A tyrosine in a loop, with charged side chains close by, marks this site on homoarginine-6-hydroxylase 2-ODD-C23.2 from Arabidopsis thaliana.

The target's sequence is: MVIYHRKVVFTYVRAKRFYHFLNIEMVTDFKSLLPVIDISPLLAKCDDFDMAEDAGVVEVVGKLDRACRDVGFFYVIGHGISDDLINKVKEMTHQFFELPYEEKLKIKITPTAGYRGYQRIGVNFTSGKQDMHEAIDCYREFKQGKHGDIGKVLEGPNQWPGNPQEYKDLMEKYIKLCTDLSRNILRGISLALGGSPYEFEGKMLRDPFWVMRIIGYPGVNQENVIGCGAHTDYGLLTLINQDDDKTALQVKNVDGDWIPAIPIPGSFICNIGDMLTILSNGVYQSTLHKVINNSPKYRVCVAFFYETNFEAEVEPLDIFKEKHPRKETSQVAKRVVYGQHLINKVLTTFANLVENS

The starting design, a helical minibinder of 114 residues, is: DERVKRLIEYAELLLKEAEELIKNGDLEEAIKAAEWLLLEVKYLIFLARMLMEQGDLEAARRLLQLATELINLAQEIVDLALKLNPDSEEAKRLLEEVKKLIDRLEQLLEEIKN

Here is the predicted structure of the unmutated complex.
Amino acid sequence: MVIYHRKVVFTYVRAKRFYHFLNIEMVTDFKSLLPVIDISPLLAKCDDFDMAEDAGVVEVVGKLDRACRDVGFFYVIGHGISDDLINKVKEMTHQFFELPYEEKLKIKITPTAGYRGYQRIGVNFTSGKQDMHEAIDCYREFKQGKHGDIGKVLEGPNQWPGNPQEYKDLMEKYIKLCTDLSRNILRGISLALGGSPYEFEGKMLRDPFWVMRIIGYPGVNQENVIGCGAHTDYGLLTLINQDDDKTALQVKNVDGDWIPAIPIPGSFICNIGDMLTILSNGVYQSTLHKVINNSPKYRVCVAFFYETNFEAEVEPLDIFKEKHPRKETSQVAKRVVYGQHLINKVLTTFANLVENS
Amino acid sequence: DERVKRLIEYAELLLKEAEELIKNGDLEEAIKAAEWLLLEVKYLIFLARMLMEQGDLEAARRLLQLATELINLAQEIVDLALKLNPDSEEAKRLLEEVKKLIDRLEQLLEEIKN
Repeated sequence: MVIYHRKVVFTYVRAKRFYHFLNIEMVTDFKSLLPVIDISPLLAKCDDFDMAEDAGVVEVVGKLDRACRDVGFFYVIGHGISDDLINKVKEMTHQFFELPYEEKLKIKITPTAGYRGYQRIGVNFTSGKQDMHEAIDCYREFKQGKHGDIGKVLEGPNQWPGNPQEYKDLMEKYIKLCTDLSRNILRGISLALGGSPYEFEGKMLRDPFWVMRIIGYPGVNQENVIGCGAHTDYGLLTLINQDDDKTALQVKNVDGDWIPAIPIPGSFICNIGDMLTILSNGVYQSTLHKVINNSPKYRVCVAFFYETNFEAEVEPLDIFKEKHPRKETSQVAKRVVYGQHLINKVLTTFANLVENS
Repeated sequence: DERVKRLIEYAELLLKEAEELIKNGDLEEAIKAAEWLLLEVKYLIFLARMLMEQGDLEAARRLLQLATELINLAQEIVDLALKLNPDSEEAKRLLEEVKKLIDRLEQLLEEIKN
């Protein structure tokens, strides 16, 4: 038992069963590594004029503030999205990735498909190291011409699998629910930063772009296979829906230690991104995270990225500059144009895919 | 003060954009603009309440008057949408929201008189 403290990341389920077997309630341990936040009181009031004063909202907001100041990752429960839908998203994704490569390649990523579609195993790299996963890249669809010449490269529909047949309808419903959930969580985060509920719904934020990566990690018989190299997320907020049966996601805490993000059934894992760091005037920091695979099982992860408006020029919000002034010794980050960054990333990623084919 | 000025300018821009969408007959985009008008109303109400708590009743009144202008235009859009499609669930939902916001604004304007 003492030896497993350094290996608690792989034995959470066994540790819980061990304590239950001894009839001892776990007081602290690795559950305190990432917070679990029941957001149902927030969701019940998020459209009310007086939400900021509701005792349930105040409690959730306090938990959000602590989580975002500390590790920047947390589990979300009480989110109102049914277990059936969450599980069906993963089940249909498993079914697609189990198809022969020839079937998956029918929706392969191409420039004429708006850089949307399937990527085979081993063509993605993070920090020069190969990522052992396959994926489908999806982006918010928009009318031709809406985002000028820069947005032209992403024009067109997403390439949804035709097998399973219901995949597109399921995923479009799921995306709408994730968009709404992310917006409501951001109302809580806005209150946590000392703003109105609506600070992340202003002119450059009220019509958010979104990105979805539907990721499959092949099973491995080796230890420490890189499924996805260490990175931060670019947008505002990420919702992660992952398989429950193996821990692979690791998160870097403020002490520089890698913490396991053990799956909790029926929850989302939620984290903040680089644009939220900028908008909050640096109060909340986006968090390095990676996927390290040690499991012989195939593992699915569906990541939904809630972003800014495509055309947003992102800078710290005035209210958060006033409430959380920064030390003047650090250089203030210049404006970031979200859409230009996204397109540059898309084009660079695709060029690397072609090179490594 | 400077922030209030920028909020007023933004709200006036929203008014102009919504009016142009109605004139051009782009009802679906006008409904989306109505949603954004009502969101801005909620923000103006929040700020007005903060100003009332600080004792700056004149600035609060200005924000509530602006919010009333935004609501009136949003109601105009919603009324047009329901005239063209009485079964629109989006327009019905927005109409309910307009009624709630009008009631809240009247309450706050009465509180300022005290």

All structures here, and all judgments of whether binding rises, falls or holds, are computed rather than measured.

At the outset, the binder's helix 2 lies across that tyrosine, target Y198. Helix 1 reaches target K203 and R206, and helix 4 rests against target F49. Each step alters the best design so far, called the parent, and is compared with it.

## Step 1: positions 10 and 13

Is the interaction with the target likely to be reinforced by Y10->W and L13->E? No, it is likely undermined slightly, and the parent stays.

On helix 1, binder Y10 lies against target K203 and R206 and hydrogen bonds to R206. Tryptophan keeps only the K203 contact, and binder E17 loses its salt bridge to R206. The new E13 pairs with target K203, which leucine only grazed, but apparently cannot offset those losses.

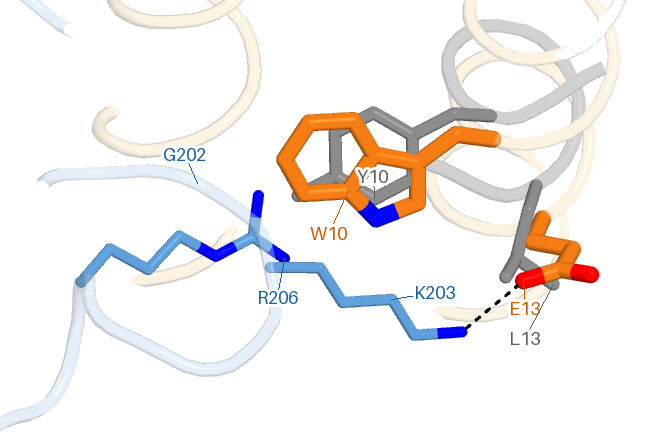
Y10->W and L13->E, with old side chains in gray, new ones in orange, and target G202, K203 and R206 in blue. In every panel, a dashed line is a polar contact in that particular model; the text counts only contacts that most of the models share.

## Step 2: position 100

Can you say whether K100->R raises binding? It doesn't; predicted binding is about flat, and the replacement is dropped.

This helix 4 lysine only brushes target F49, and arginine finds no lasting partner. Binder L101 also loses touch with F49, at no evident cost.

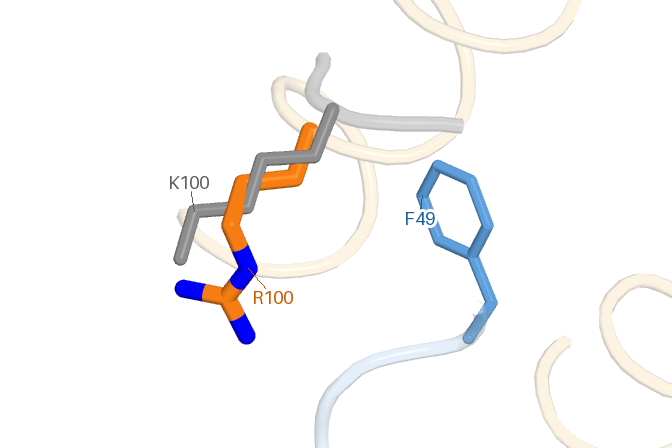
K100->R beside target F49.

## Step 3: positions 10 and 13 again

How would you characterise the impact of Y10->M and L13->Y on the bound state? It is predicted to be destabilised, so neither is kept.

Methionine, like tryptophan, holds target K203 but lets go of R206, and binder E17 again loses its bridge. The new Y13 makes no sustained contact. Both pairs of replacements loosen the hold on target R206, a plausible cause, though neither isolates position 10.

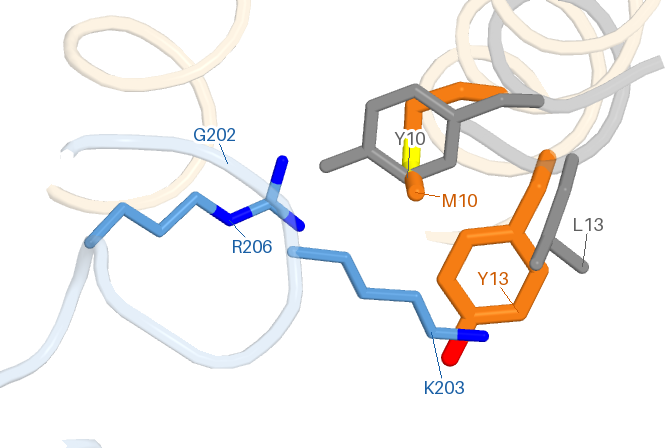
Y10->M and L13->Y with target G202, K203 and R206.

## Step 4: position 39

Is L39->I likely to reinforce the interaction? Yes, the predicted gain is large, and this design becomes the parent.

Either side chain sits against target Y198 and E201 from helix 2. The differences appear elsewhere: binder W36 hydrogen bonds to the backbone of target R206, while binder Y10 and L13 settle against target G202 and K203, respectively. Isoleucine branches closer to the backbone than leucine does, and that shape may seat the binder better along the target loop.

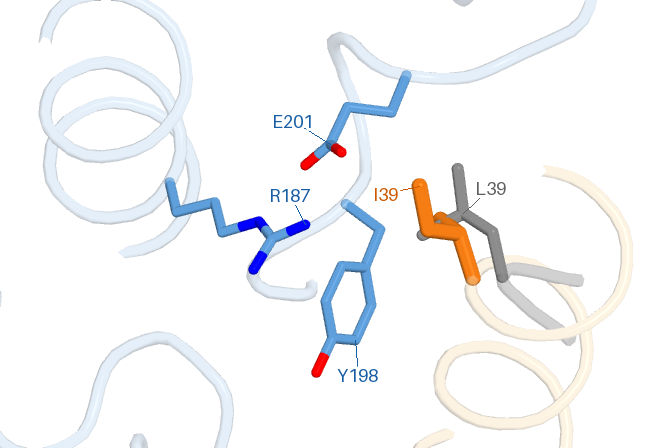
L39->I with target R187, Y198 and E201.

## Step 5: positions 10, 30 and 47

Do Y10->A, A30->L and L47->Y together raise binding? They do in the prediction, and all three carry forward.

On helix 2, binder Y47 meets target S196 and hydrogen bonds to E199, which leucine's side chain cannot do. Position 30 stays off the interface, and alanine gives up all of Y10's contacts. Meanwhile binder L14 moves against target R206, and binder R6 and D26 form salt bridges with target E322 and K143, respectively. Y47 is a tempting explanation, but the credit belongs to the group. In this company, Y10 is dispensable.

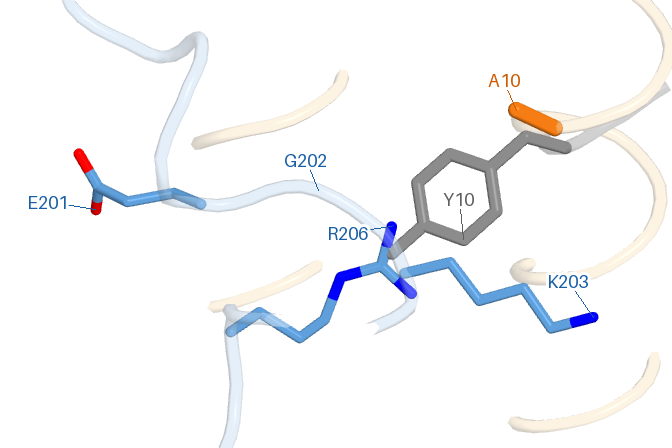
Y10->A with target E201, G202, K203 and R206.

## Step 6: positions 19 and 22

What do E19->K and I22->L do to the bound state? Its computed stability is essentially unaltered, and the parent stands.

Neither helix 1 position engages the target before or after. Binder L14, D26 and I39 lose their respective contacts with target R206, K143 and E201, so the contacts alone don't explain the even result.

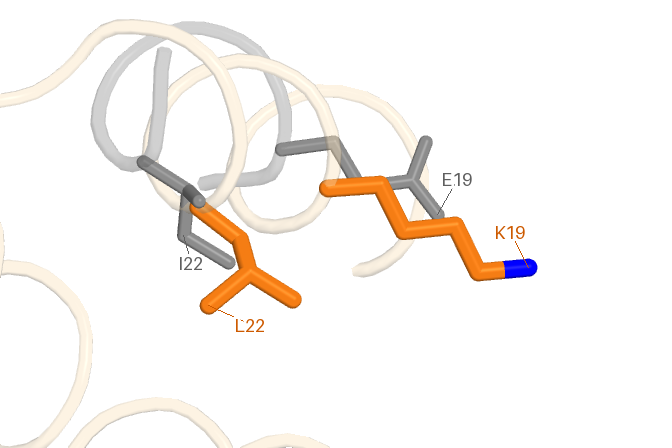
E19->K and I22->L, with no target residue near enough to draw.

## Step 7: positions 1 and 10

Are D1->S and A10->R likely to reinforce the interaction? Yes, likely by a little, and both join the parent.

The binder's first residue stays clear of the target. Arginine, however, reaches where alanine cannot, lying against target G202 and hydrogen bonding to the backbone of Y198 and E201. Backbone carbonyls suit its hydrogen bond donors, making it the more probable contributor. Elsewhere, binder K42 gains packing with target F49, while binder Y43 loses packing with target E199.

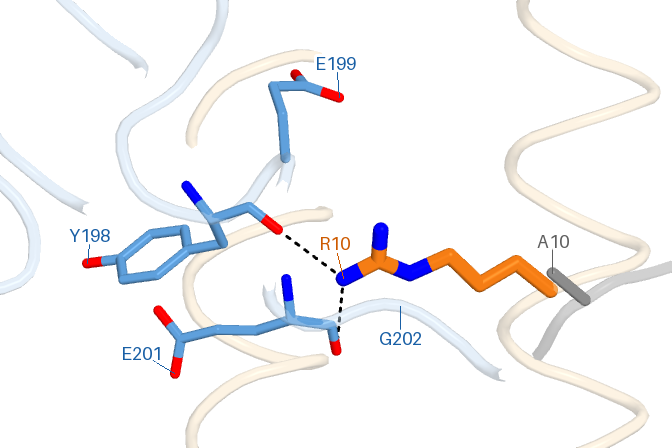
A10->R with target Y198, E199, E201 and G202.

## Step 8: position 14

Would you say L14->E raises binding? It doesn't; modelled binding is about level, so leucine stays.

On helix 1, glutamate trades packing against target R206 for a salt bridge with it, and binder E17 pairs with target K203. But binder R10 loses its hold on target Y198 and G202, and binder D26 parts from target K143. The gains and losses seem to cancel.

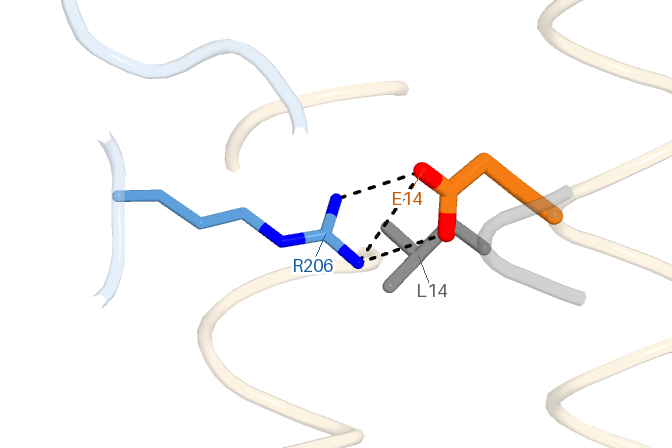
L14->E beside target R206.

## Step 9: positions 13 and 101

How do L13->E and L101->A affect the bound state? It is predicted to be slightly stabilised, and both are kept.

Binder position 13 only skims target K203 either way. On helix 4, alanine still touches target F49, now joined by binder I45. Binder R49 and R104 regain their starting salt bridges to target D50, while binder F46 leaves target G195. A smaller residue at 101 may let this patch close up, though it is not tested alone.

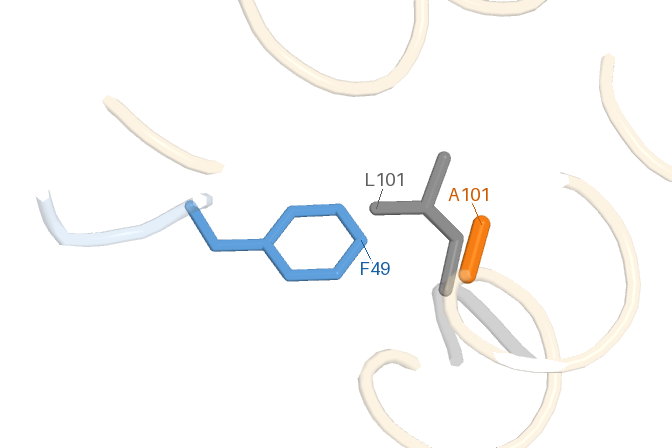
L101->A beside target F49.

## Step 10: position 26

Is the interaction likely to be reinforced by D26->W? No, it is likely weakened a little, and aspartate remains.

From a binder loop, D26 forms a salt bridge with target K143, which uncharged tryptophan hardly contacts. New contacts appear elsewhere, including binder Y47 with target I319 and binder E53 with target H5 and R6, but they seem not to repay the lost charge pair.

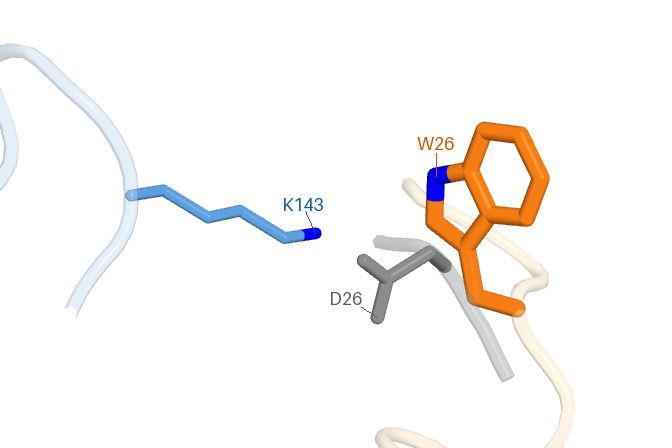
D26->W beside target K143.

## Step 11: positions 1, 10 and 39

Can you tell whether S1->D, R10->A and I39->L raise binding? They don't; they lower predicted binding, and the parent is retained.

These undo steps 4 and 7. Alanine removes binder R10's proximity to the like-charged target R206, but also its bond to the backbone of target Y198. Leucine still meets target Y198 and E201, yet binder L14 and E40 both disengage from target R206. The decline agrees with the earlier steps, without showing each replacement's share.

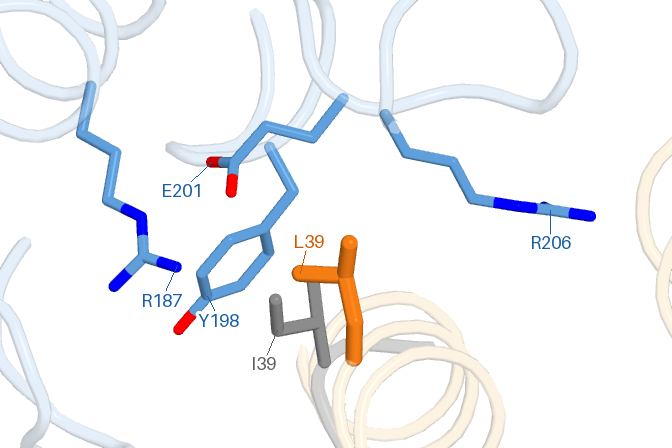
I39->L with target R187, Y198, E201 and R206.

## Step 12: position 12

How would you describe the effect of E12->R on the bound state? It is modelled as nearly unchanged, so the parent stays.

Neither charge finds a target partner from this helix 1 position. Binder R3 and Y47 pick up contact with target I319, and binder K32 moves away from target K146, with no clear benefit.

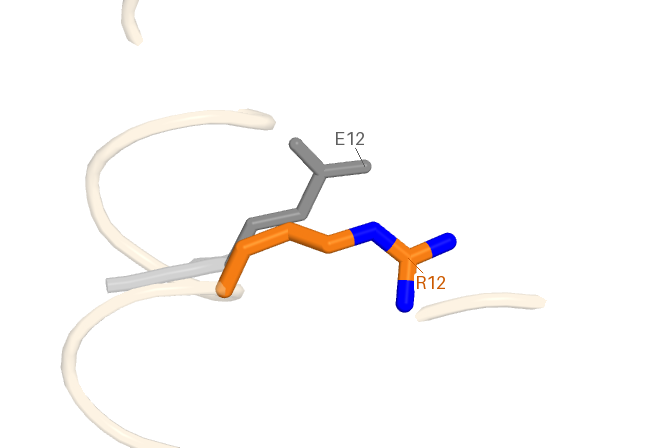
E12->R, with no target residue close enough to show.

## Step 13: positions 9, 22 and 45

Are E9->R, I22->L and I45->F likely to reinforce the interaction? No, it is likely left as is, and none is adopted.

Binder positions 9 and 22 remain off the interface. On helix 2, phenylalanine leans on target F49 as isoleucine does, so an aromatic ring offers no obvious advantage. Binder K32 escapes the positive target R140 and K146 but loses its bridge to target D207, perhaps an even trade.

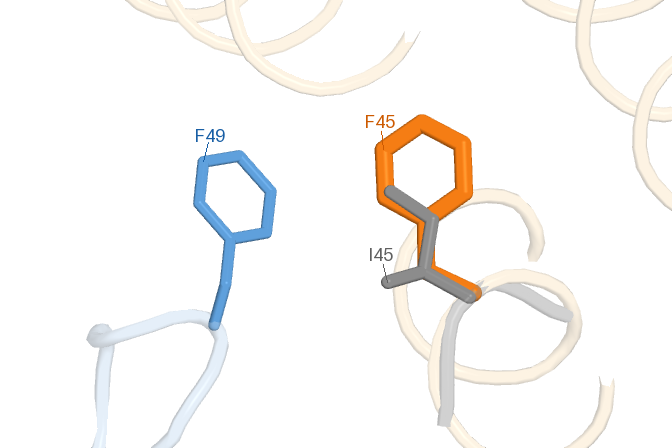
I45->F beside target F49.

## Step 14: positions 5, 12 and 35

Do K5->E, E12->R and E35->D raise binding? They don't; computed binding is roughly flat, and they are set aside.

Both charge reversals on helix 1 lie away from the target, and the new aspartate on helix 2 only just reaches target R183. Binder R3 gains contact with target I319, while binder R10 loses its bond to the backbone of target Y198.

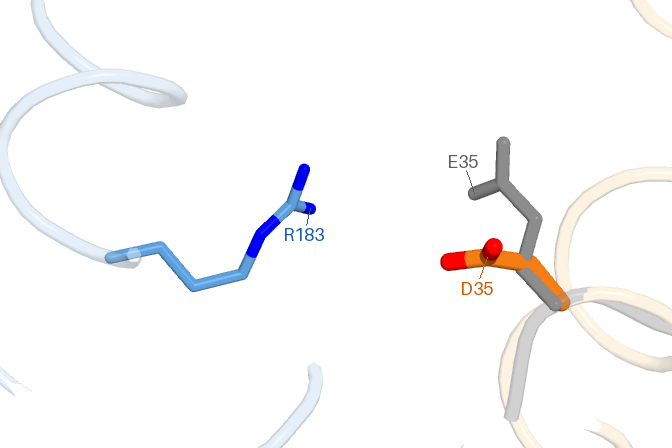
E35->D beside target R183.

## What the target asks of a binder

The best design overall comes from step 9: SERVKRLIERAEELLKEAEELIKNGDLEELIKAAEWLLIEVKYLIFYARMLMEQGDLEAARRLLQLATELINLAQEIVDLALKLNPDSEEAKRLLEEVKKAIDRLEQLLEEIKN

It carries D1->S, Y10->R, L13->E, A30->L, L39->I, L47->Y and L101->A. Its predicted binding is far better than the starting design's, and its interface is modelled with confidence.

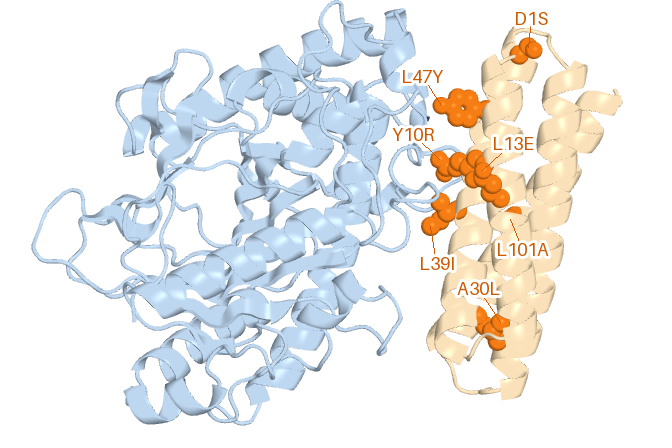
The final complex, with the target pale blue, the binder pale orange, and side chains that differ from the start as orange spheres.

The predictions favor a nonpolar and aromatic face on helix 2 against the target loop around Y198. The clearest preference is isoleucine over leucine at binder position 39. Around it, binder Y43, F46 and Y47 cover target S196 to Y198, with Y47 also hydrogen bonding to target E199.

They also favor keeping target R206 surrounded, here by binder W36 and L14 for packing and binder E17 and E40 for opposite charge. At binder position 10, arginine offers a bond to the target backbone. Target F49 takes nonpolar contact from binder positions 45 and 101, where alanine suffices at the latter. Charge pairs complete the interface: binder R3 and R6 with target E322, binder R49 and R104 with target D50, and binder D26 with target K143.

The predictions argue against loosening the hold on target R206 without compensation, or exchanging the acid at binder position 26 for a bulky aromatic. They show little to gain from reversing charges that never meet the target.